Scientist: What surface does this nanobody cover on its target, a DUF2200 domain-containing protein?

The target: MNKATNHNERIRTMTFASVYPHYVAKIEKKGRTKAELHQVITWLTGYDEADILRHIRENSTFETFFAEATLNPNASLITGVICGYRVEEIEDPLTQQVRYLDKLVDELAKGRKMEKILRAS

The starting nanobody: QVQLVESGGGLVQAGGSLRLSCAASGFDVDDRDMAWFRRAPGKEREFVAAINDIFGGTFYTDSVKGRFTISRDHAKNTVSLQMNSLRPEDTAVYYCATETDFGEDLYWGQGTRVTVSA

Predicted structure:
């Protein structure tokens, strides 16, 4: 089974700015805040707010977005299903990094406590 | 409680079309990723299609791309799979799937049988 090939190609053409409003809309519909969304992004990427806003302003591809990031060493503790695939089983590194972010945003929208979202060893 | 009930399966000749439906209860279909899987006779379950709840993107396994379309209907709380240009190798039991509460695992229904005759 080619678990992530179609996702790989689509993700390489996507920009962070194109997805960011959808992240905001999803979590705000559930009563979470943009500040909480940025907290999740900061945890995963090491980006402060200025970094996040810069990548939006510059229309960074996800490739650039994650290449410049300092991925949290606990990102590998992010497990579970997104879009029908287990995140921990994704082989393509860029696809996995984007799905890490998708997974954390999904948990935020579902009301998971921030301390559970931000994985601790 | 999450429940997924698939319908719309049946016998169809090659080149034909079917539309599968998945009625969801216990959650809003717009709030979770939704997927279709299938299990052909003697084979393991394989991914067919998914629709992402964050940006609405759709994803397909290569063998169905261009022939199958996944969609959702918020008003009916359903997910559908439109299957066109069906081939005998599409013969399978088709399962609607979604994630458990925080995506620890997949939940799927009982499935609906699709048989495509030559």
């Amino acid at each position: 089974m080619n678990k992530a090939t179609n996702h790989n190609e689509r993700i390489r053409t996507m920009t962070f700015a194109s997805v960011y409003p959808h992240y905001v809309a999803k979590i705000e519909k559930k009563g979470r805040t943009k500040a909480e969304l940025h907290q999740v992004i900061t945890w995963l990427t090491g980006y402060d707010e200025a970094d996040i806003l810069r990548h939006i302003r510059e229309n960074s591809t996800f490739e650039t977005f994650f290449a410049e990031a300092t991925l949290n060493p606990n990102a590998s503790l992010i497990t579970g299903v997104i879009c029908g695939y287990r995140v921990e089983e994704i082989e393509d590194p860029l696809t996995q990094q984007v799905r890490y972010l998708d997974k954390l945003v999904d948990e935020l929208a579902k009301g998971r406590k921030m301390e559970k979202i931000l994985r601790a060893s | 409680q999450v429940q997924l009930v698939e319908s719309g399966g049946g016998l169809v000749q090659a080149g034909g079309s079917l539309r599968l439906s998945c009625a969801a209860s216990g959650f809003d279909v717009d709030d979770r990723d939704m997927a279709w899987f299938r299990r052909a006779p003697g084979k393991e379950r394989e991914f067919v299609a998914a629709i992402n709840d964050i940006f609405g993107g759709t994803f397909y396994t290569d063998s169905v791309k261009g022939r199958f379309t996944i969609s959702r209907d918020h008003a009916k709380n359903t997910v559908s799979l439109q299957m066109n240009s069906l081939r005998p190798e599409d013969t399978a039991v088709y399962y609607c799937a979604t994630e458990t509460d925080f995506g620890e695992d997949l939940y799927w229904g009982q499935g609906t049988r699709v048989t495509v005759s030559a």

Colleague: It covers helices bearing lysines, arginines and aromatic residues, plus a neighbouring loop. CDR2 lies against target H7, R10, M14, H22 and Y23, while CDR3 and the framework meet the target loop from V81 to R86. Numbering is sequential along each chain, not an antibody scheme. Every structure, gain, loss and unchanged result here is computed rather than measured.

Scientist: Taking that nanobody as the template, what do A50F, D53E, I54R and F59H do?

Colleague: They are predicted to diminish binding greatly. The old residues touch target C83, H7 and the H22 to K26 stretch, but the variant cannot be placed reliably, so its contacts offer no explanation.

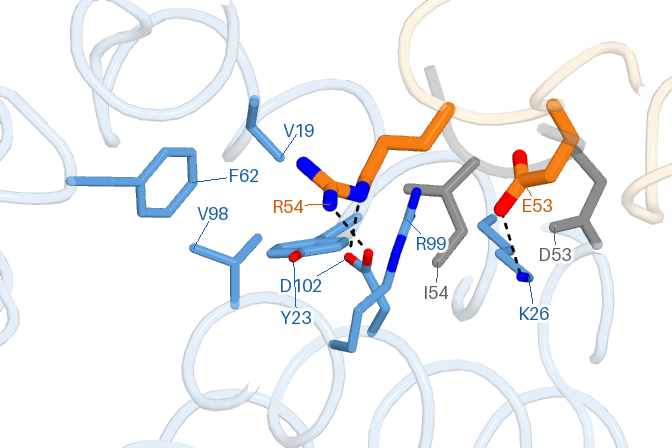
I54R and D53E near target Y23, K26 and D102, with old side chains gray, new ones orange and target residues blue. The close-ups each come from a single predicted structure, whose polar contacts are dashed; the description keeps to bonds found in a majority of the models.

Scientist: And F55Y?

Colleague: It is expected to be a far stronger binder, and becomes the template. The ring keeps target M14 and H22, adds V19 and Y23, and now hydrogen-bonds to target R99 and D102. The hydroxyl probably anchors it in a partly polar pocket.

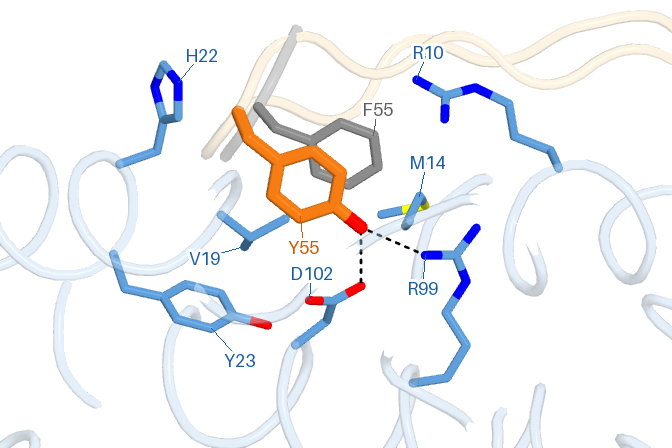
F55Y among target M14, H22, R99 and D102.

Scientist: How does T58P fare?

Colleague: It underperforms in silico. Its backbone gains a hydrogen bond to target R10, previously just grazed, but binder N52 leaves target C83 and binder D53 loses its salt bridge to target K26.

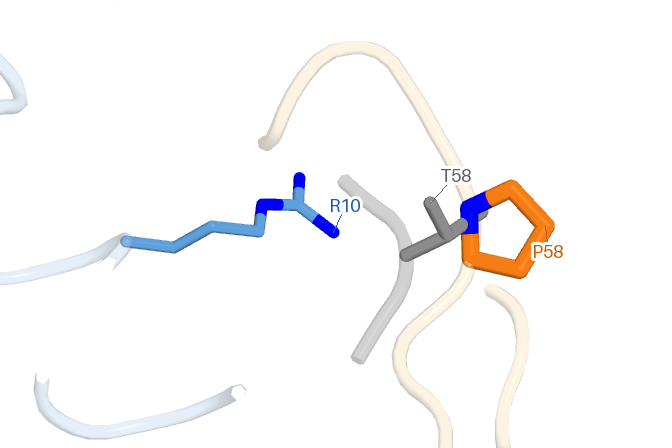
T58P beside target R10.

Scientist: What about F59L with G103I?

Colleague: That is a much poorer predicted binder. The pose shifts: position 59 trades target H7, R10, C83 and R99 for Y85, while 103 abandons its backbone bond with target V81 for contact with E107, K110 and R112. Either change could be responsible.

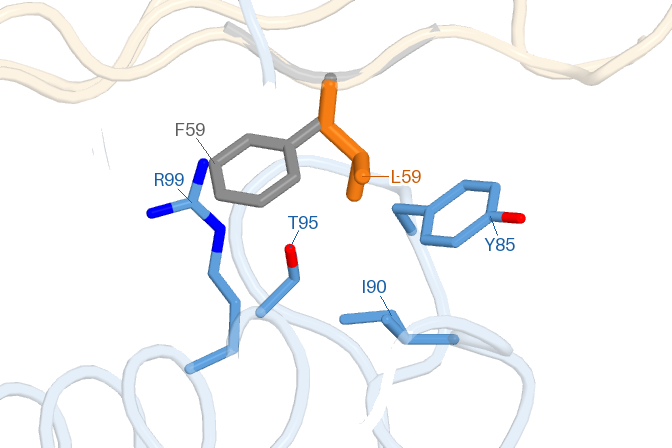
F59L near target Y85 and R99, with the old binder laid onto the new pose.

Scientist: Suppose the step is D30Q and I54M.

Colleague: The pair is expected to reduce affinity. Methionine keeps most of isoleucine's neighbours and reaches target D102, but position 30 loses its backbone bond to target K26.

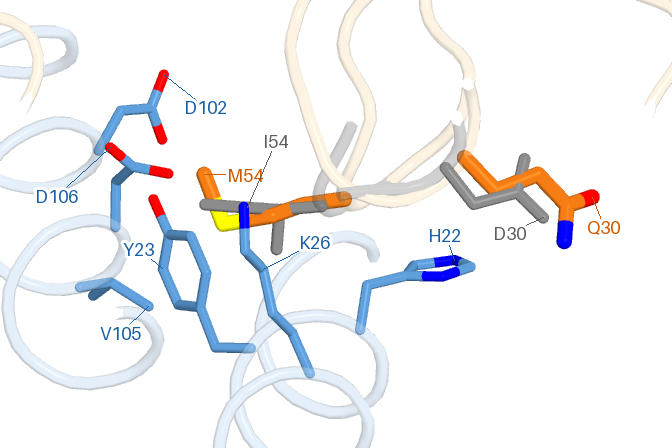
I54M and D30Q with target H22, Y23 and K26.

Scientist: What does E99L do?

Colleague: It underperforms badly in silico. Leucine touches target V81 and removes a like charge near target D106, but forfeits the salt bridge to K110. That lysine seems to need a charged partner.

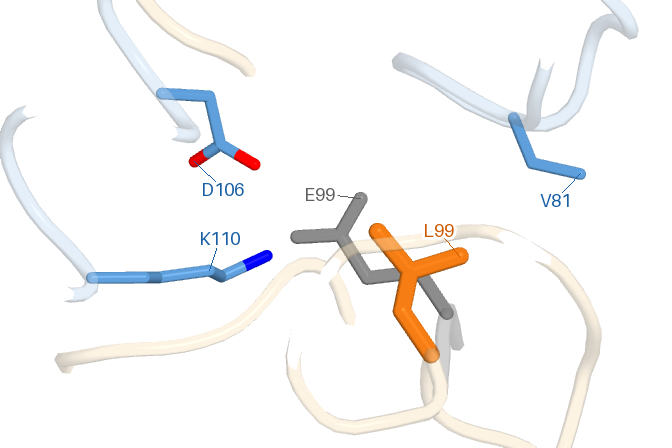
E99L near target V81, D106 and K110.

Scientist: And Y55L?

Colleague: It is expected to be a far weaker binder. Leucine retains target M14 and V19 but loses H22, Y23 and the hydrogen bonds to R99 and D102. Hydrophobicity alone apparently cannot satisfy this pocket.

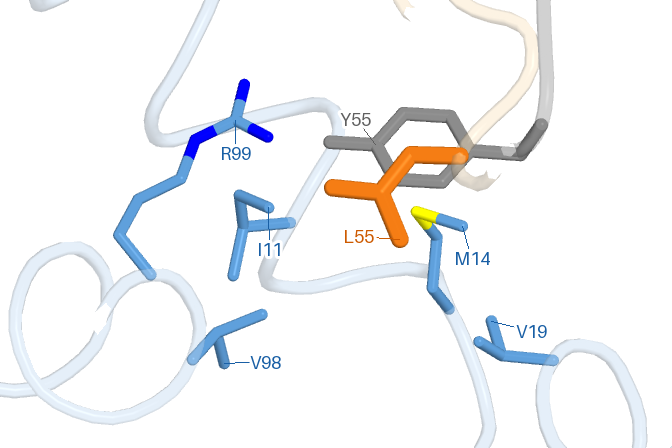
Y55L near target M14, V19 and R99, with the old binder laid onto the new pose.

Scientist: How about D31G, D33N, A50G and D101F?

Colleague: Together they are predicted to diminish binding sharply. Position 31 loses salt bridges to target K26 and K30, while 33 and 50 loosen their hold on target C83. The new ring against target K110 does not compensate.

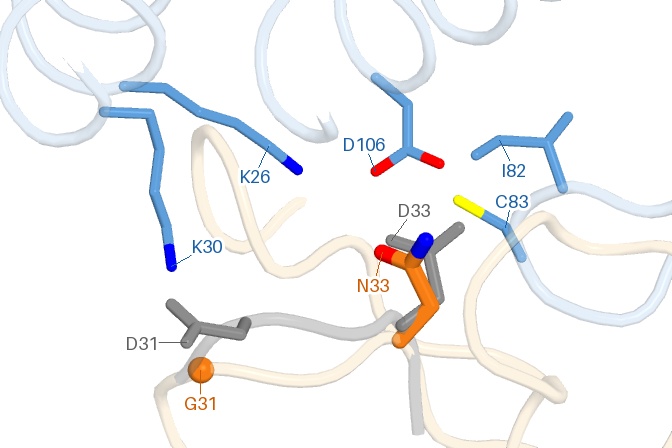
D33N and D31G with target K26, K30 and C83.

Scientist: What comes of I54T and F59L?

Colleague: A much poorer predicted binder. Threonine hydrogen-bonds to target K26 but loses V105, and leucine gives up target R10, C83 and R99. The smaller side chains may leave gaps.

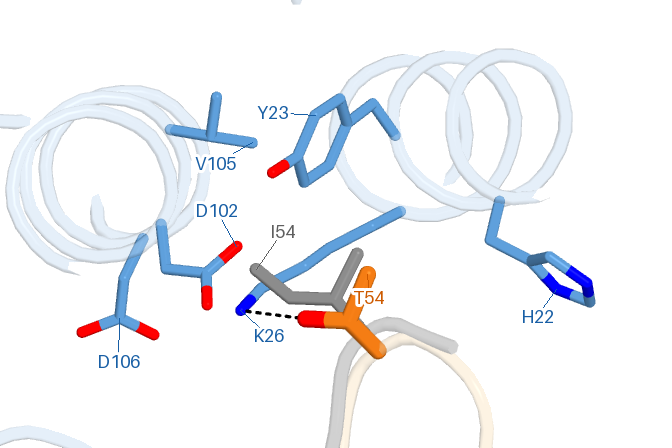
I54T among target H22, Y23, K26 and V105.

Scientist: What if T58P comes with F102D?

Colleague: That outperforms in silico and becomes the template. Position 102 leaves target K103, K110 and R112, but binder E99 and G103 now engage that K103, and binder G57 bonds to target R10. Since T58P alone underperformed, the benefit presumably comes from F102D or the combination.

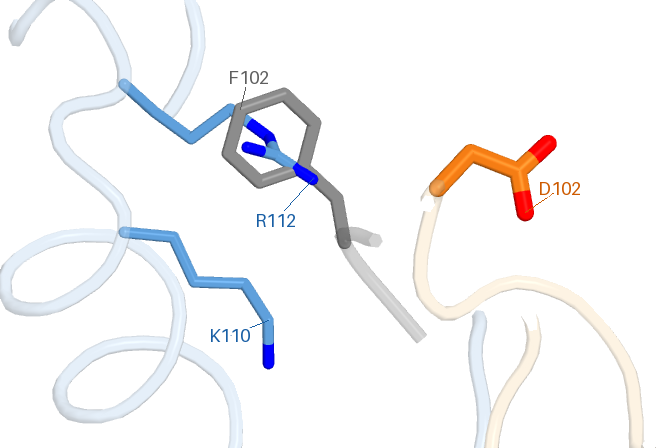
F102D near target K110 and R112.

Scientist: Next, D53S, G56N, E99D and L106Q?

Colleague: Predicted binding is about the same, so the template stays. Serine hydrogen-bonds to target K26 in place of a salt bridge, aspartate preserves the pairing with target K110, and glutamine still touches target V81. Position 56 makes no lasting contact either way.

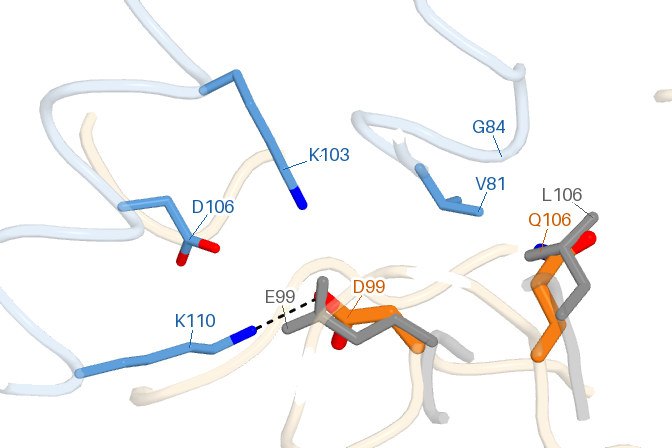
E99D and L106Q with target V81, G84 and K110.

Scientist: And F59Q with E99N?

Colleague: They are expected to reduce affinity. Glutamine hydrogen-bonds to target R99 but loses R10 and C83. Asparagine replaces salt bridges to target K103 and K110 with a hydrogen bond to the latter.

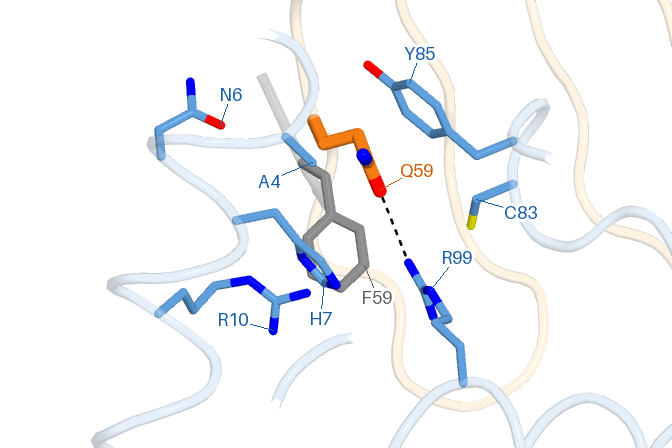
F59Q among target H7, Y85 and R99.

Scientist: How do P58E and F59T compare?

Colleague: They underperform heavily in silico. Position 58 still only brushes target R10. Threonine keeps target H7 and bonds to R99, but seems too short to reach R10 and C83 as the ring does.

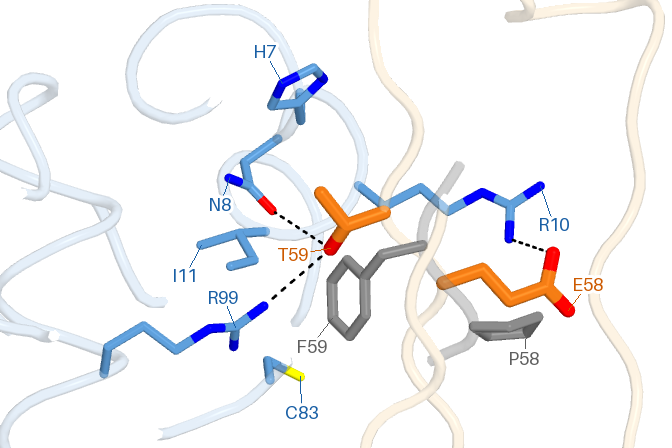
F59T and P58E near target H7, R10 and R99.

Scientist: What about G57Y?

Colleague: It is expected to be a much weaker binder. Tyrosine lies against target R10 and M14 and hydrogen-bonds to R10, but glycine's backbone bond goes, as do binder D30 and D31 contacts with target K26. The bulk may displace the loops.

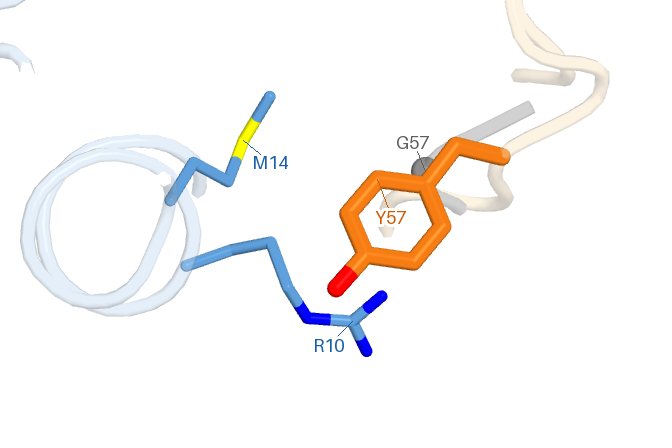
G57Y beside target R10 and M14.

Scientist: Take D30Y, Y55V, F59Y and L106W together.

Colleague: This step is predicted to diminish binding greatly. Valine loses tyrosine's hydrogen bonds to target R99 and D102, and position 30 leaves target K26. The new rings at 59 and 106 keep most earlier contacts. Y55L makes position 55 a suspect, though nothing isolates it here.

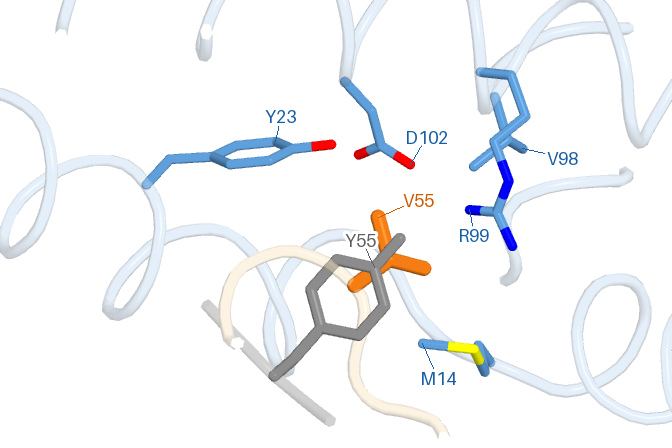
Y55V near target M14, R99 and D102, with the old binder laid onto the new pose.

Scientist: And N52W?

Colleague: It is a far poorer predicted binder. Tryptophan adds target H7 and R99 to asparagine's C83 contact, but binder F47 loses target H7, and binder D30 and D31 lose target K26. Crowding is a plausible cause.

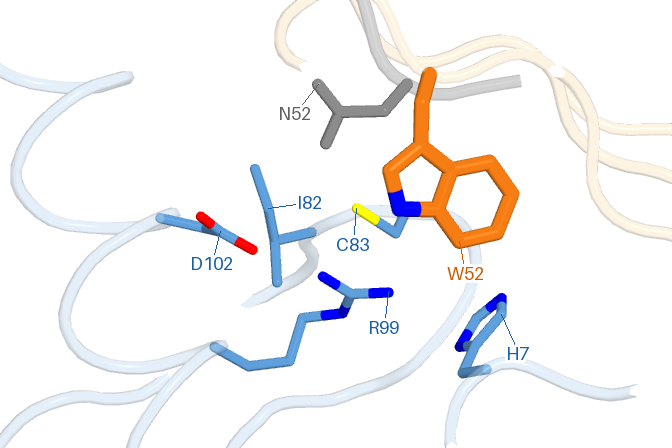
N52W among target H7, C83 and R99.

Scientist: What does P58A do?

Colleague: It underperforms in silico. Alanine gains a backbone bond to target R10, yet binder Y55 loses target Y23, and binder D30 and D31 lose target K26. Proline may help shape the loop in this template, although it did not help earlier.

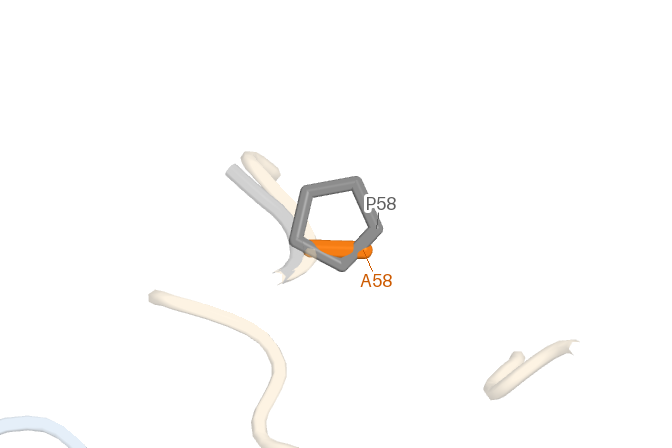
P58A, with no target residue close enough to draw.

Scientist: How about D31E, I51K, D53S and D105G?

Colleague: They are predicted to boost binding, and all carry forward. Glutamate keeps the salt bridge to target K30, though not K26. Position 53 meets target K26 through its backbone and sheds a like charge near target D106. Binder E104 takes over the target R86 salt bridge from position 105, while the new lysine has no lasting target contact. No single change can be credited.

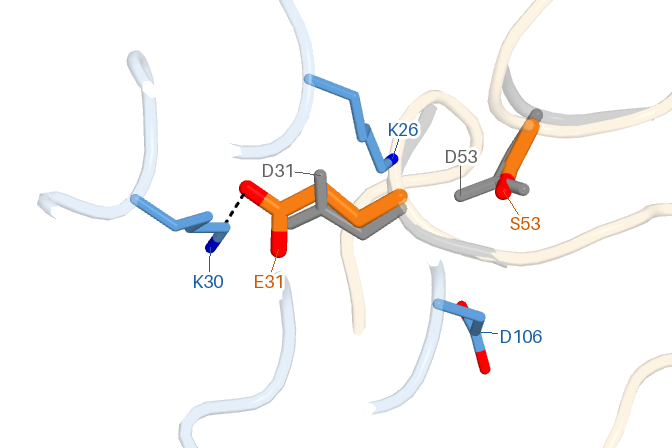
D31E and D53S with target K26, K30 and D106.

Scientist: And F59M with L106N?

Colleague: They are expected to reduce affinity greatly. Methionine keeps target H7 and C83 but loses R10, I11, M14 and R99, and asparagine only skims target V81, where leucine rested. Both changes appear to thin the nonpolar contact.

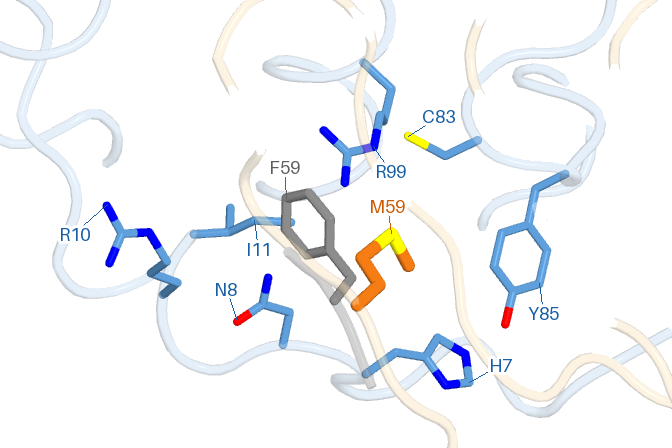
F59M among target H7, R10, I11 and C83.

Scientist: Which design ranks highest overall?

Colleague: The one carrying D31E, I51K, D53S, F55Y, T58P, F102D and D105G. It is expected to be a far stronger binder than the start, and its interface is modelled with confidence.

Its sequence: QVQLVESGGGLVQAGGSLRLSCAASGFDVDERDMAWFRRAPGKEREFVAAKNSIYGGPFYTDSVKGRFTISRDHAKNTVSLQMNSLRPEDTAVYYCATETDDGEGLYWGQGTRVTVSA

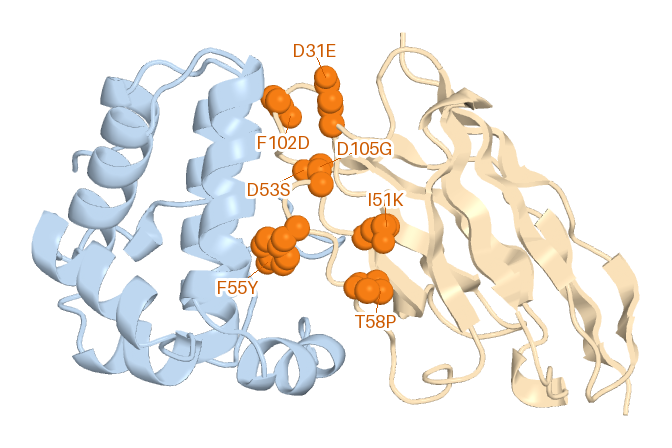
The whole final complex, with the target pale blue, the binder pale orange and side chains differing from the start as orange spheres.

Scientist: So what does this target want from a binder?

Colleague: Most clearly, the predictions favor tyrosine at binder position 55, with its ring among target M14, V19, H22 and Y23 and hydrogen bonds to R99 and D102. They also favor phenylalanine at 59, spanning target H7, R10 and C83, and isoleucine at 54 against target Y23 and V105, although those positions only changed alongside others.

Around that core, they favor an acid at binder 99 for target K110, and probably acids at 31 and 104 for target K30 and R86. Proline at 58 is favored in the company of aspartate at binder 102.

They argue against bulky aromatics at binder 52 and 57, aliphatic replacements at 55, and leucine at 99. A new local contact is often a poor trade when it comes with losses elsewhere in the interface.